# Minibinder design against the endonuclease YafQ

A glutamine on one of the helices of YafQ is the landmark of this binding site, offering a polar amide among leucines and isoleucines, next to the edge of a β-sheet. YafQ is the mRNA-degrading toxin of the bacterial YafQ-DinJ toxin-antitoxin module. Every structure and binding effect described here is computed, not measured.

Target sequence: MLSKAFEKSYQKFTAKNNALKNAIAKALGKLQSDACDPALRTHKLSGKLAAYLACSCGYDCRIIFVIDKDLTNPDLEIILLLDIGTHDDLY

Starting binder, 90 residues: MRSYEASPSGGRFSLIARGKGGAFVIYRSKNPEVLAEAALKFLIENNFSKEEIEEIGDEITSEMAKYSPEDAAKFEKRFKELLKEYEASQ

The predicted pose of the binder on its target:
């Protein structure tokens, strides 16, 4: 449900904008390696979104995600991408 | 549509899994067998066909092999074992 929003938002947000697609790809690569990378400026959200994290994917570009460790496997980390857009799109 | 990247960062591999309904998930682990389990579970839960699951498993194996042939072999063996077990249980 929430992850459906990510793909739909991504397609709309990046339509005909290769520079933005490249910036997002770089941010996803960093997120893949280390969600705490300083360039991502990962931070907790507040209010109704208090369960979620946000990171930067470039100028006025935000990715909303969660890190899930509900599995009993300590060797597995799961990052679920929920939404993407500008500050105004998401907040 | 399907976007899987294996990256041996800090002794860990990670996969970006993209479901047919637009789900996007990153799995990170230093254990290729754990990644095989996560990838297969994701694909089954997102209603990929057997043929698609086998193709994706082969693609991940090929990408991992660029960094670690040994880990790729472990991923492939575990992934195929689990798929066979899942199909036997249907």
């Amino acid at each position: 449900m929430l992850s459906k929003a990510f793909e739909k938002s991504y397609q709309k947000f990046t339509a005909k904008n290769n520079a933005l697609k490249n910036a997002i790809a770089k941010a996803l690569g960093k997120l893949q390696s280390d969600a705490c990378d300083p360039a991502l400026r990962t931070h907790k959200l507040s209010g109704k979104l208090a369960a979620y994290l946000a990171c930067s994917c470039g100028y006025d570009c935000r990715i909303i995600f969660v890190i899930d460790k509900d599995l009993t496997n300590p060797d597995l980390e799961i990052i679920l991408l929920l939404d993407i857009g500008t500050h105004d799109d998401l907040y | 549509m399907r976007s899987y990247e294996a990256s041996p960062s800090g002794g860990r591999f990670s996969l970006i899994a993209r479901g047919k309904g637009g789900a996007f998930v990153i799995y990170r682990s230093k254990n290729p067998e754990v990644l095989a389990e996560a990838a297969l579970k994701f694909l089954i839960e997102n209603n990929f066909s057997k043929e698609e699951i086998e193709e994706i498993g082969d693609e991940i194996t090929s990408e991992m092999a660029k960094y670690s042939p040994e880990d790729a072999a472990k991923f492939e063996k575990r992934f195929k074992e689990l798929l066979k077990e899942y199909e036997a249980s249907q």

That glutamine is the target's Gln32, and the starting binder meets it with Glu5, Ser14, Ile16 and Ile26. The binder's third strand pairs with the target's sheet, with backbone hydrogen bonds from Phe24, Ile26 and Arg28 to target Leu81, Ile79 and Glu77, respectively. Substitutions are always in the binder, and each mutant is built on and compared with the best design so far, the current lead.

## 1. I26A

Following I26A, the binder is predicted to bind more weakly. Binder Ile26 lies midway along the pairing strand and packs against target Leu31, Gln32 and Ile79. With alanine there, the model cannot place the binder reliably. A methyl group probably leaves too much of this largely hydrophobic patch uncovered. The starting design remains the lead.

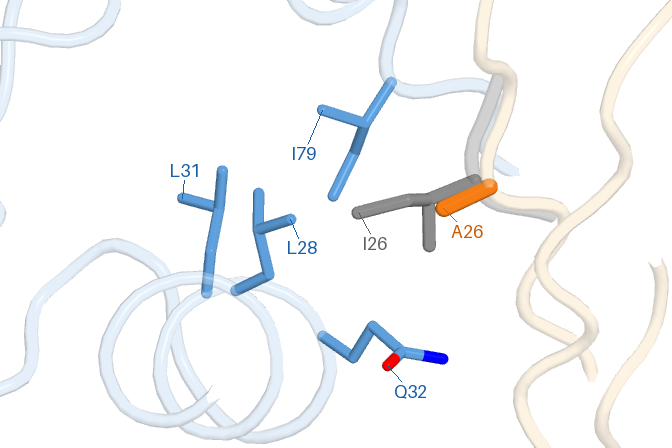
I26A is shown with target Leu28, Leu31, Gln32 and Ile79, with the old side chain in gray, the new one in orange and target residues in blue. In every panel, a dashed line is a polar contact in that particular model; the text follows the consensus of the predictions, so the two can differ.

## 2. P8L and R18L

In the P8L and R18L mutant, the predicted bond with the target is stronger than in the current lead. Position 8, on the first strand, makes no lasting target contact with either residue. On the second strand, Leu18 gives up the salt bridge that Arg18 made with target Glu7. Elsewhere, binder Ser7 gains a hydrogen bond to target Gln32, and binder Phe24 shifts from target Phe6 and Leu81 toward Glu7.

These contacts do not readily explain the gain. Removing a proline may help the strand form, but neither substitution is tested alone. Both are carried forward.

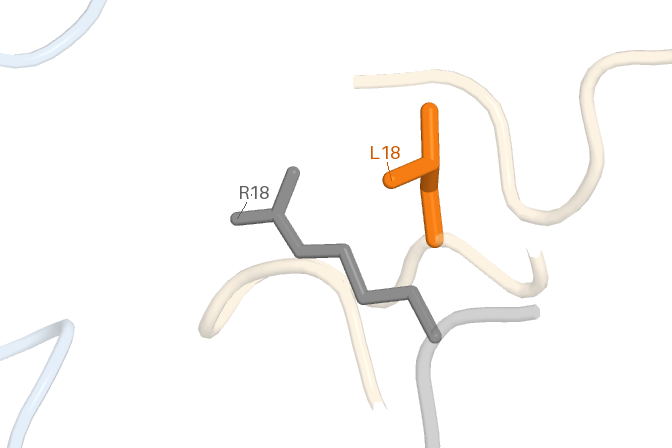
R18L is shown with the old binder laid onto the new pose, and no target residue is close enough to be drawn.

## 3. I16R and F24L

Together, I16R and F24L produce tighter predicted binding. Binder Ile16, on the second strand, lies against target Leu28 and Gln32; arginine packs along Gln32 and adds a hydrogen bond to it. On the pairing strand, Phe24 rests on target Ser3 and Glu7, whereas Leu24 settles against Phe6 and Leu81, keeping the backbone bond to Leu81.

Binder Met1 also reaches target Tyr10, while binder Leu18 and Gly22 engage target Glu7. Binder Val34 leaves target Asp75. A polar partner for the glutamine and a nonpolar setting for the leucine could each contribute. This mutant becomes the lead.

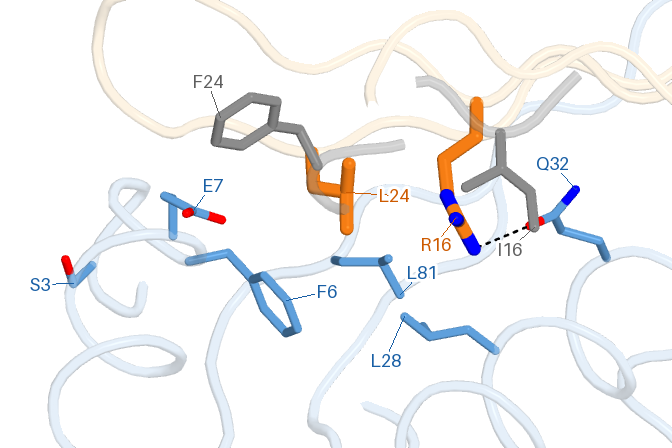
F24L and I16R are shown with target Ser3, Phe6, Glu7, Leu28, Gln32 and Leu81.

## 4. S9K and E37D

When S9K and E37D are applied, the hold on the target is expected to weaken. Lys9, on the first strand, packs against target Ser33 just as the serine does. On the first helix, Glu37 only grazes target Asn73, and the shorter aspartate makes no persistent contact. So small a change leaves the loss unexplained. Neither substitution is kept.

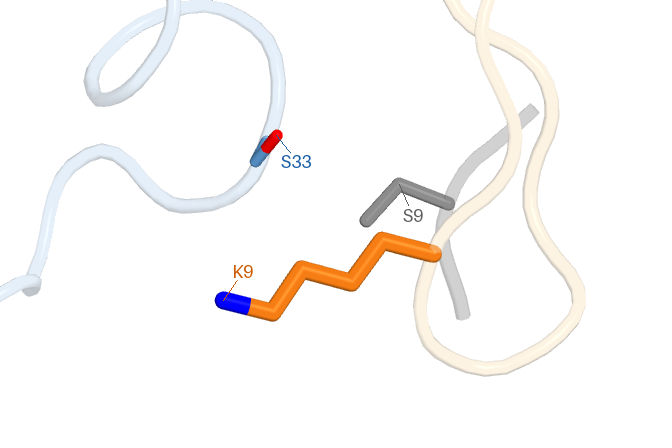
S9K is shown with target Ser33.

## 5. R16H, L18T, L24Y and I26L

Within the binder, the combination of R16H, L18T, L24Y and I26L sharply decreases predicted affinity, and no dependable pose emerges. In the current lead, these four positions contact target Gln32, Glu7, the Phe6 and Leu81 pair, and Ile79. Histidine lacks the reach of arginine, threonine offers less nonpolar surface than leucine, and tyrosine brings bulk and a hydroxyl to a hydrophobic spot. Any of these, or the reshaped side chain at 26, could be responsible. The lead is unchanged.

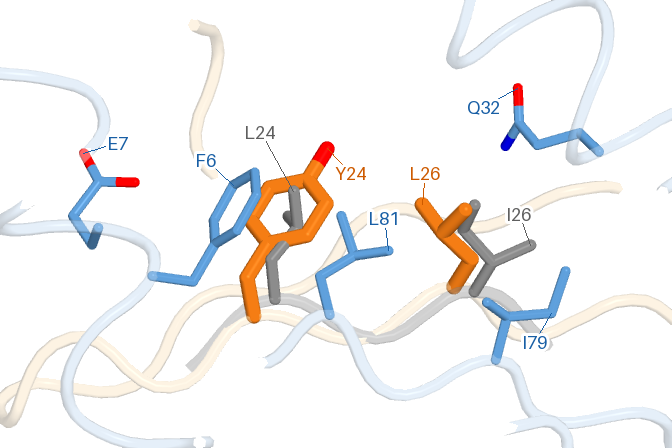
I26L and L24Y are shown with target Phe6, Glu7, Gln32, Ile79 and Leu81.

## 6. R12N, S14N, I26Y and A38L

With R12N, S14N, I26Y and A38L, the computed expectation is much weaker binding, again without a trustworthy pose. Binder Arg12 only brushes target Glu77 in the current lead, but the other three are closely engaged: Ser14 hydrogen-bonds to the backbone of target Gln32, Ile26 packs on Gln32 and Ile79, and Ala38 touches Leu76 from the first helix. All three grow larger, so crowding is a plausible cause, though it cannot be assigned to one position. The set is discarded.

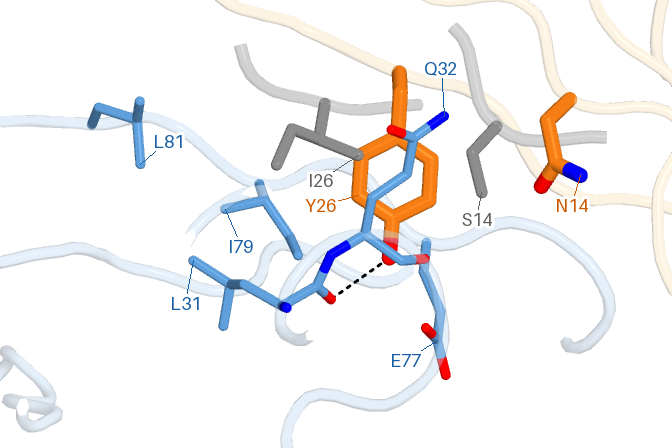
I26Y and S14N are shown with target Leu31, Gln32, Glu77, Ile79 and Leu81.

## 7. I26L and N31K

Following I26L and N31K, the binder is modelled as binding more weakly. Leu26 retains the backbone bond to target Ile79 and the packing on Gln32 and Ile79, and also touches Leu31. In a binder loop, Lys31 turns the glancing contact of Asn31 with target Asp75 into a salt bridge, and binder Val34 touches Asp75 too.

The added contacts do not account for the result. One possibility is that β-branched isoleucine supports the strand better than leucine, while an exposed salt bridge adds little. The current lead stays.

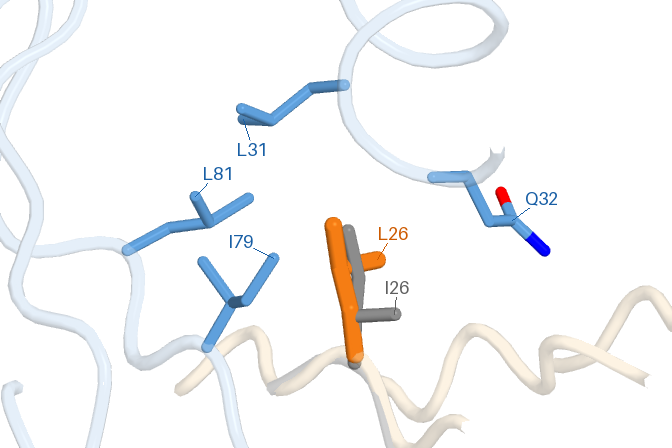
I26L is shown with target Leu31, Gln32, Ile79 and Leu81.

## 8. L24I and I26K

In the L24I and I26K mutant, predicted binding is far weaker than in the current lead, and the binder's placement is uncertain. Both positions belong to the pairing strand, where Leu24 covers target Phe6 and Leu81, and Ile26 covers Gln32 and Ile79. Burying a lysine charge against Ile79 seems the likelier problem, although the altered branching at 24 may contribute. Both are dropped.

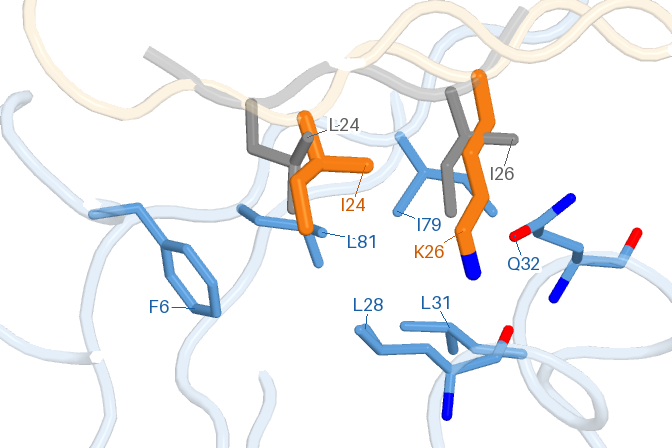
I26K and L24I are shown on the variant laid onto the earlier design's pose, with target Phe6, Leu28, Leu31, Gln32, Ile79 and Leu81.

## 9. S3K, A23N, E63Q and S68D

What S3K, A23N, E63Q and S68D produce is tighter predicted binding. Binder positions 3 and 68, in loops, and 63, on the second helix, have no regular contact with the target before or after. Asn23, on the pairing strand, skims target Lys4 as the alanine does. The one new contact is between binder Val25 and target Leu80. The benefit may be indirect, through the binder's fold or seating, and its source is unresolved. All four enter the lead.

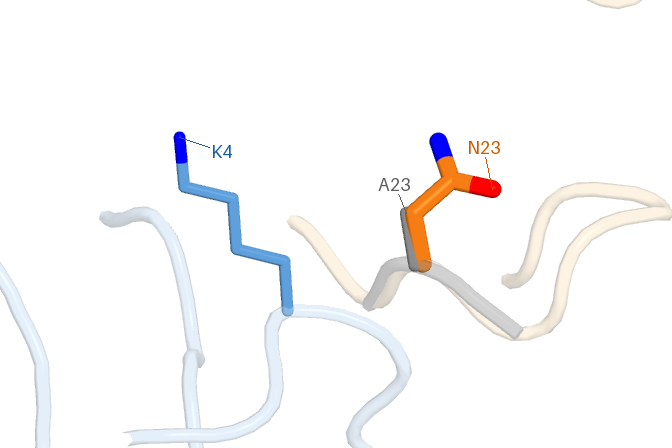
A23N is shown with target Lys4.

## 10. R16W and Y27F

When R16W and Y27F are applied, binding should weaken, according to the model. Trp16 packs on target Leu28 and Gln32 but lacks the arginine's hydrogen bond to Gln32. Phe27, on the pairing strand, keeps the tyrosine's contacts with target Leu76 and Ile78.

Binder Ser7 picks up a hydrogen bond to Gln32, but binder Ile26 loses its packing on target Leu31 and Ile79. The bulky indole may be lifting this neighbor off the target, though an effect of the missing hydroxyl at 27 is not excluded. The lead keeps Arg16 and Tyr27.

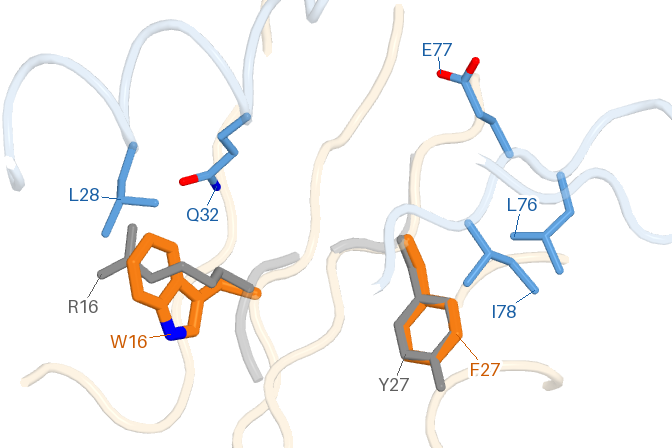
Y27F and R16W are shown with target Leu28, Gln32, Leu76, Glu77 and Ile78.

## 11. E5K

The E5K substitution increases the binder's predicted affinity for the target. In the current lead, Glu5 on the first strand makes only marginal contact with target Gln32. Lys5 forms a backbone hydrogen bond to it, a contact also seen in the starting design. Since that bond uses the main chain, the lysine probably helps by positioning the strand or by changing the local charge. It is carried forward.

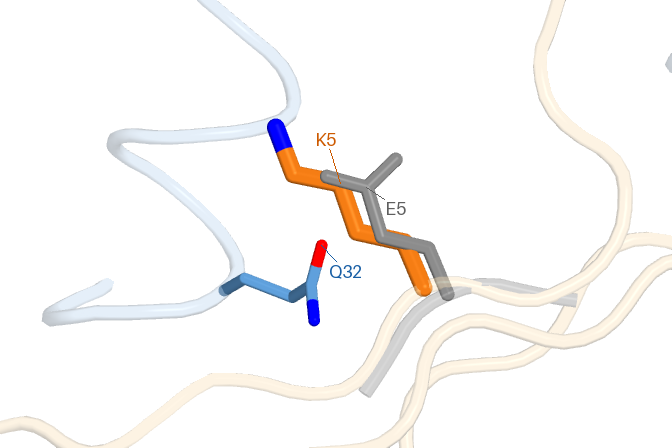
E5K is shown with target Gln32.

## 12. S14L

The prediction for S14L is that it weakens binding greatly. Binder Ser14, on the second strand, both hydrogen-bonds to and packs against target Gln32, whereas leucine hardly meets it. The damage spreads: binder Ser9, Arg16 and Ile26 lose contact with target Ser33, Leu28 and Leu81, respectively, with only a new contact between binder Ser29 and target Leu76 in return. This position appears to need a small polar side chain, in keeping with mutant 6, which includes the larger asparagine. Ser14 stays.

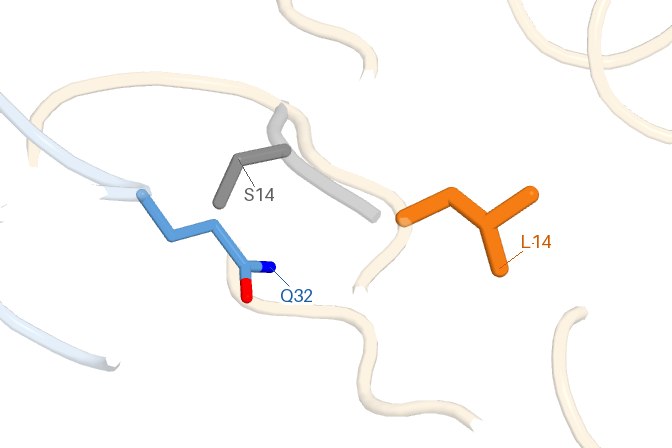
S14L is shown with target Gln32, with the old binder laid onto the new pose.

## 13. K5G and I26L

Following K5G and I26L, predicted binding is much weaker. Gly5 loses the backbone bond to target Gln32, perhaps because glycine loosens the first strand. Leu26 keeps the backbone bond to target Ile79 and still touches Leu31, Gln32 and Ile79, but not Leu81. Binder Arg16 also leaves target Leu28, and binder Val25 leaves Leu80. The decline agrees with the other Leu26 mutants, though none isolates that substitution. The current lead stands.

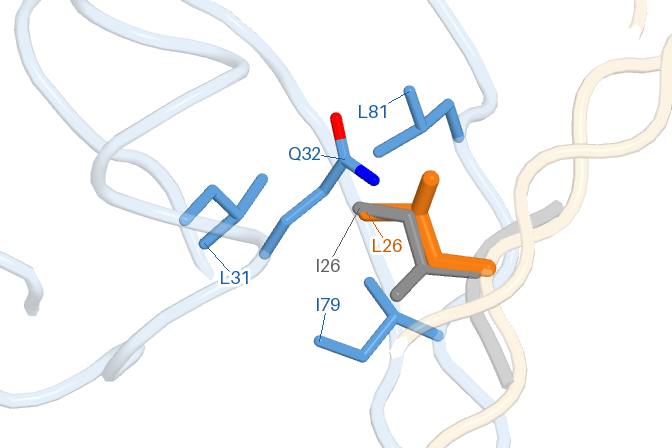
I26L is shown with target Leu31, Gln32, Ile79 and Leu81.

## 14. S9D and L24V

In the S9D and L24V mutant, the computed bond with the target is about as strong as in the current lead. Asp9 still packs on target Ser33 and adds a hydrogen bond to it. Val24 preserves the leucine's packing on target Phe6 and Leu81, along with the backbone bond to Leu81. Either both substitutions are nearly neutral or their effects cancel. Neither is adopted.

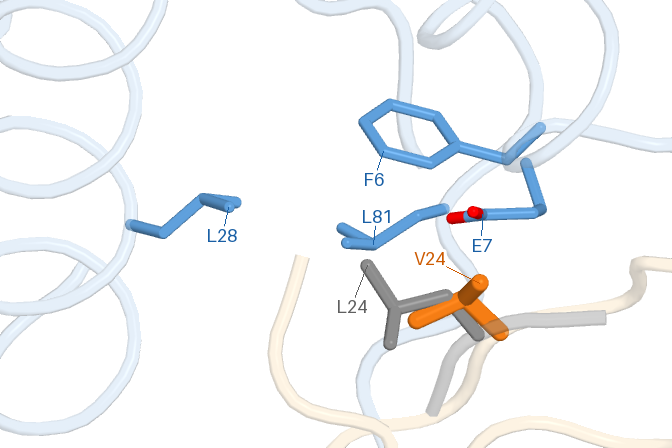
L24V is shown with target Phe6, Glu7, Leu28 and Leu81.

## 15. L24F, I26L, R28H and K30R

Combining L24F, I26L, R28H and K30R produces far weaker predicted binding, with no reliable model of the complex. In the current lead, binder Arg28 forms a salt bridge with target Glu77 and hydrogen-bonds to the backbone of Gln32 and Ser33. A shorter, mostly neutral histidine is unlikely to do both. The two hydrophobic positions on the same strand change as well, so the cause may be shared. Binder Lys30, in a loop, has just a fleeting contact with target Asp75 to lose. The set is rejected.

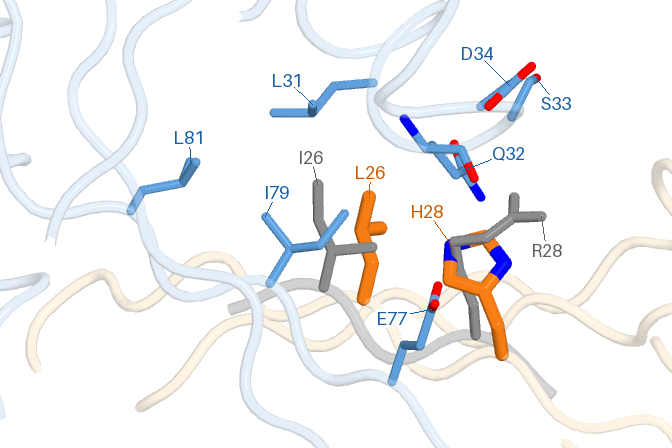
R28H and I26L are shown with target Leu31, Gln32, Ser33, Asp34, Glu77, Ile79 and Leu81.

## 16. G22K

When G22K is applied, binding is expected to weaken severely. Binder Gly22, at the start of the pairing strand, makes backbone hydrogen bonds with target Phe6 and Glu7. Lys22 loses both and scarcely reaches Glu7, despite their opposite charges, and binder Val25 comes off target Leu80. The close approach probably depends on glycine's lack of a side chain or on its backbone freedom. Gly22 is retained.

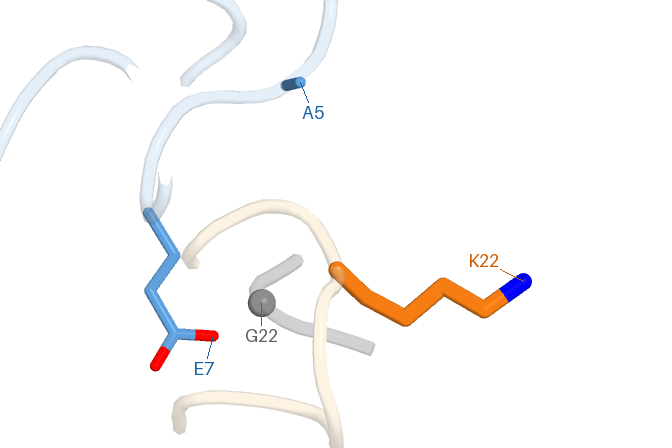
G22K is shown with target Ala5 and Glu7.

## The resulting design

The best design is mutant 11, which carries S3K, E5K, P8L, I16R, R18L, A23N, F24L, E63Q and S68D. It is predicted to bind far better than the starting design, and its interface is modelled with confidence.

Final binder sequence: MRKYKASLSGGRFSLRALGKGGNLVIYRSKNPEVLAEAALKFLIENNFSKEEIEEIGDEITSQMAKYDPEDAAKFEKRFKELLKEYEASQ

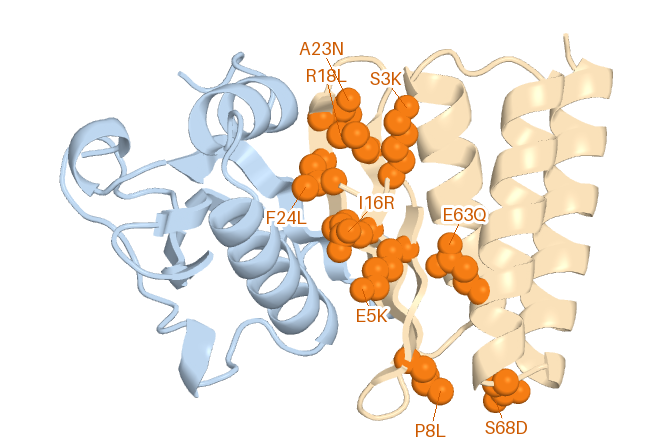
The whole final complex is shown with the target in pale blue, the binder in pale orange and the side chains that differ from the start as orange spheres.

## What YafQ wants from a binder

The predictions favor a strand that pairs with target Glu77, Ile79 and Leu81. Along it, they favor glycine at binder position 22, a moderate aliphatic residue at 24 (leucine, or possibly valine) against target Phe6 and Leu81, and isoleucine at 26 against target Leu31, Gln32, Ile79 and Leu81. Binder Arg28 links target Glu77 to the helix, while binder Val25, Tyr27, Val34 and Ala38 cover target Leu80, Ile78 and Leu76. Support for these last five positions comes mostly from their contacts, as none is varied alone.

Around target Gln32, the predictions favor hydrogen-bonding partners: a small serine at binder position 14, a flexible arginine at 16, and the backbone of a lysine at 5.

They disfavor a lysine at 22, a leucine at 14 and an alanine at 26. Every other replacement of Ile26 also comes with weaker predicted binding, though always alongside other substitutions. An extra salt bridge or hydrogen bond at the rim, to target Asp75 or Ser33, brings no predicted gain in the combinations tried, so the strand's packing and the bonds to Gln32 deserve priority.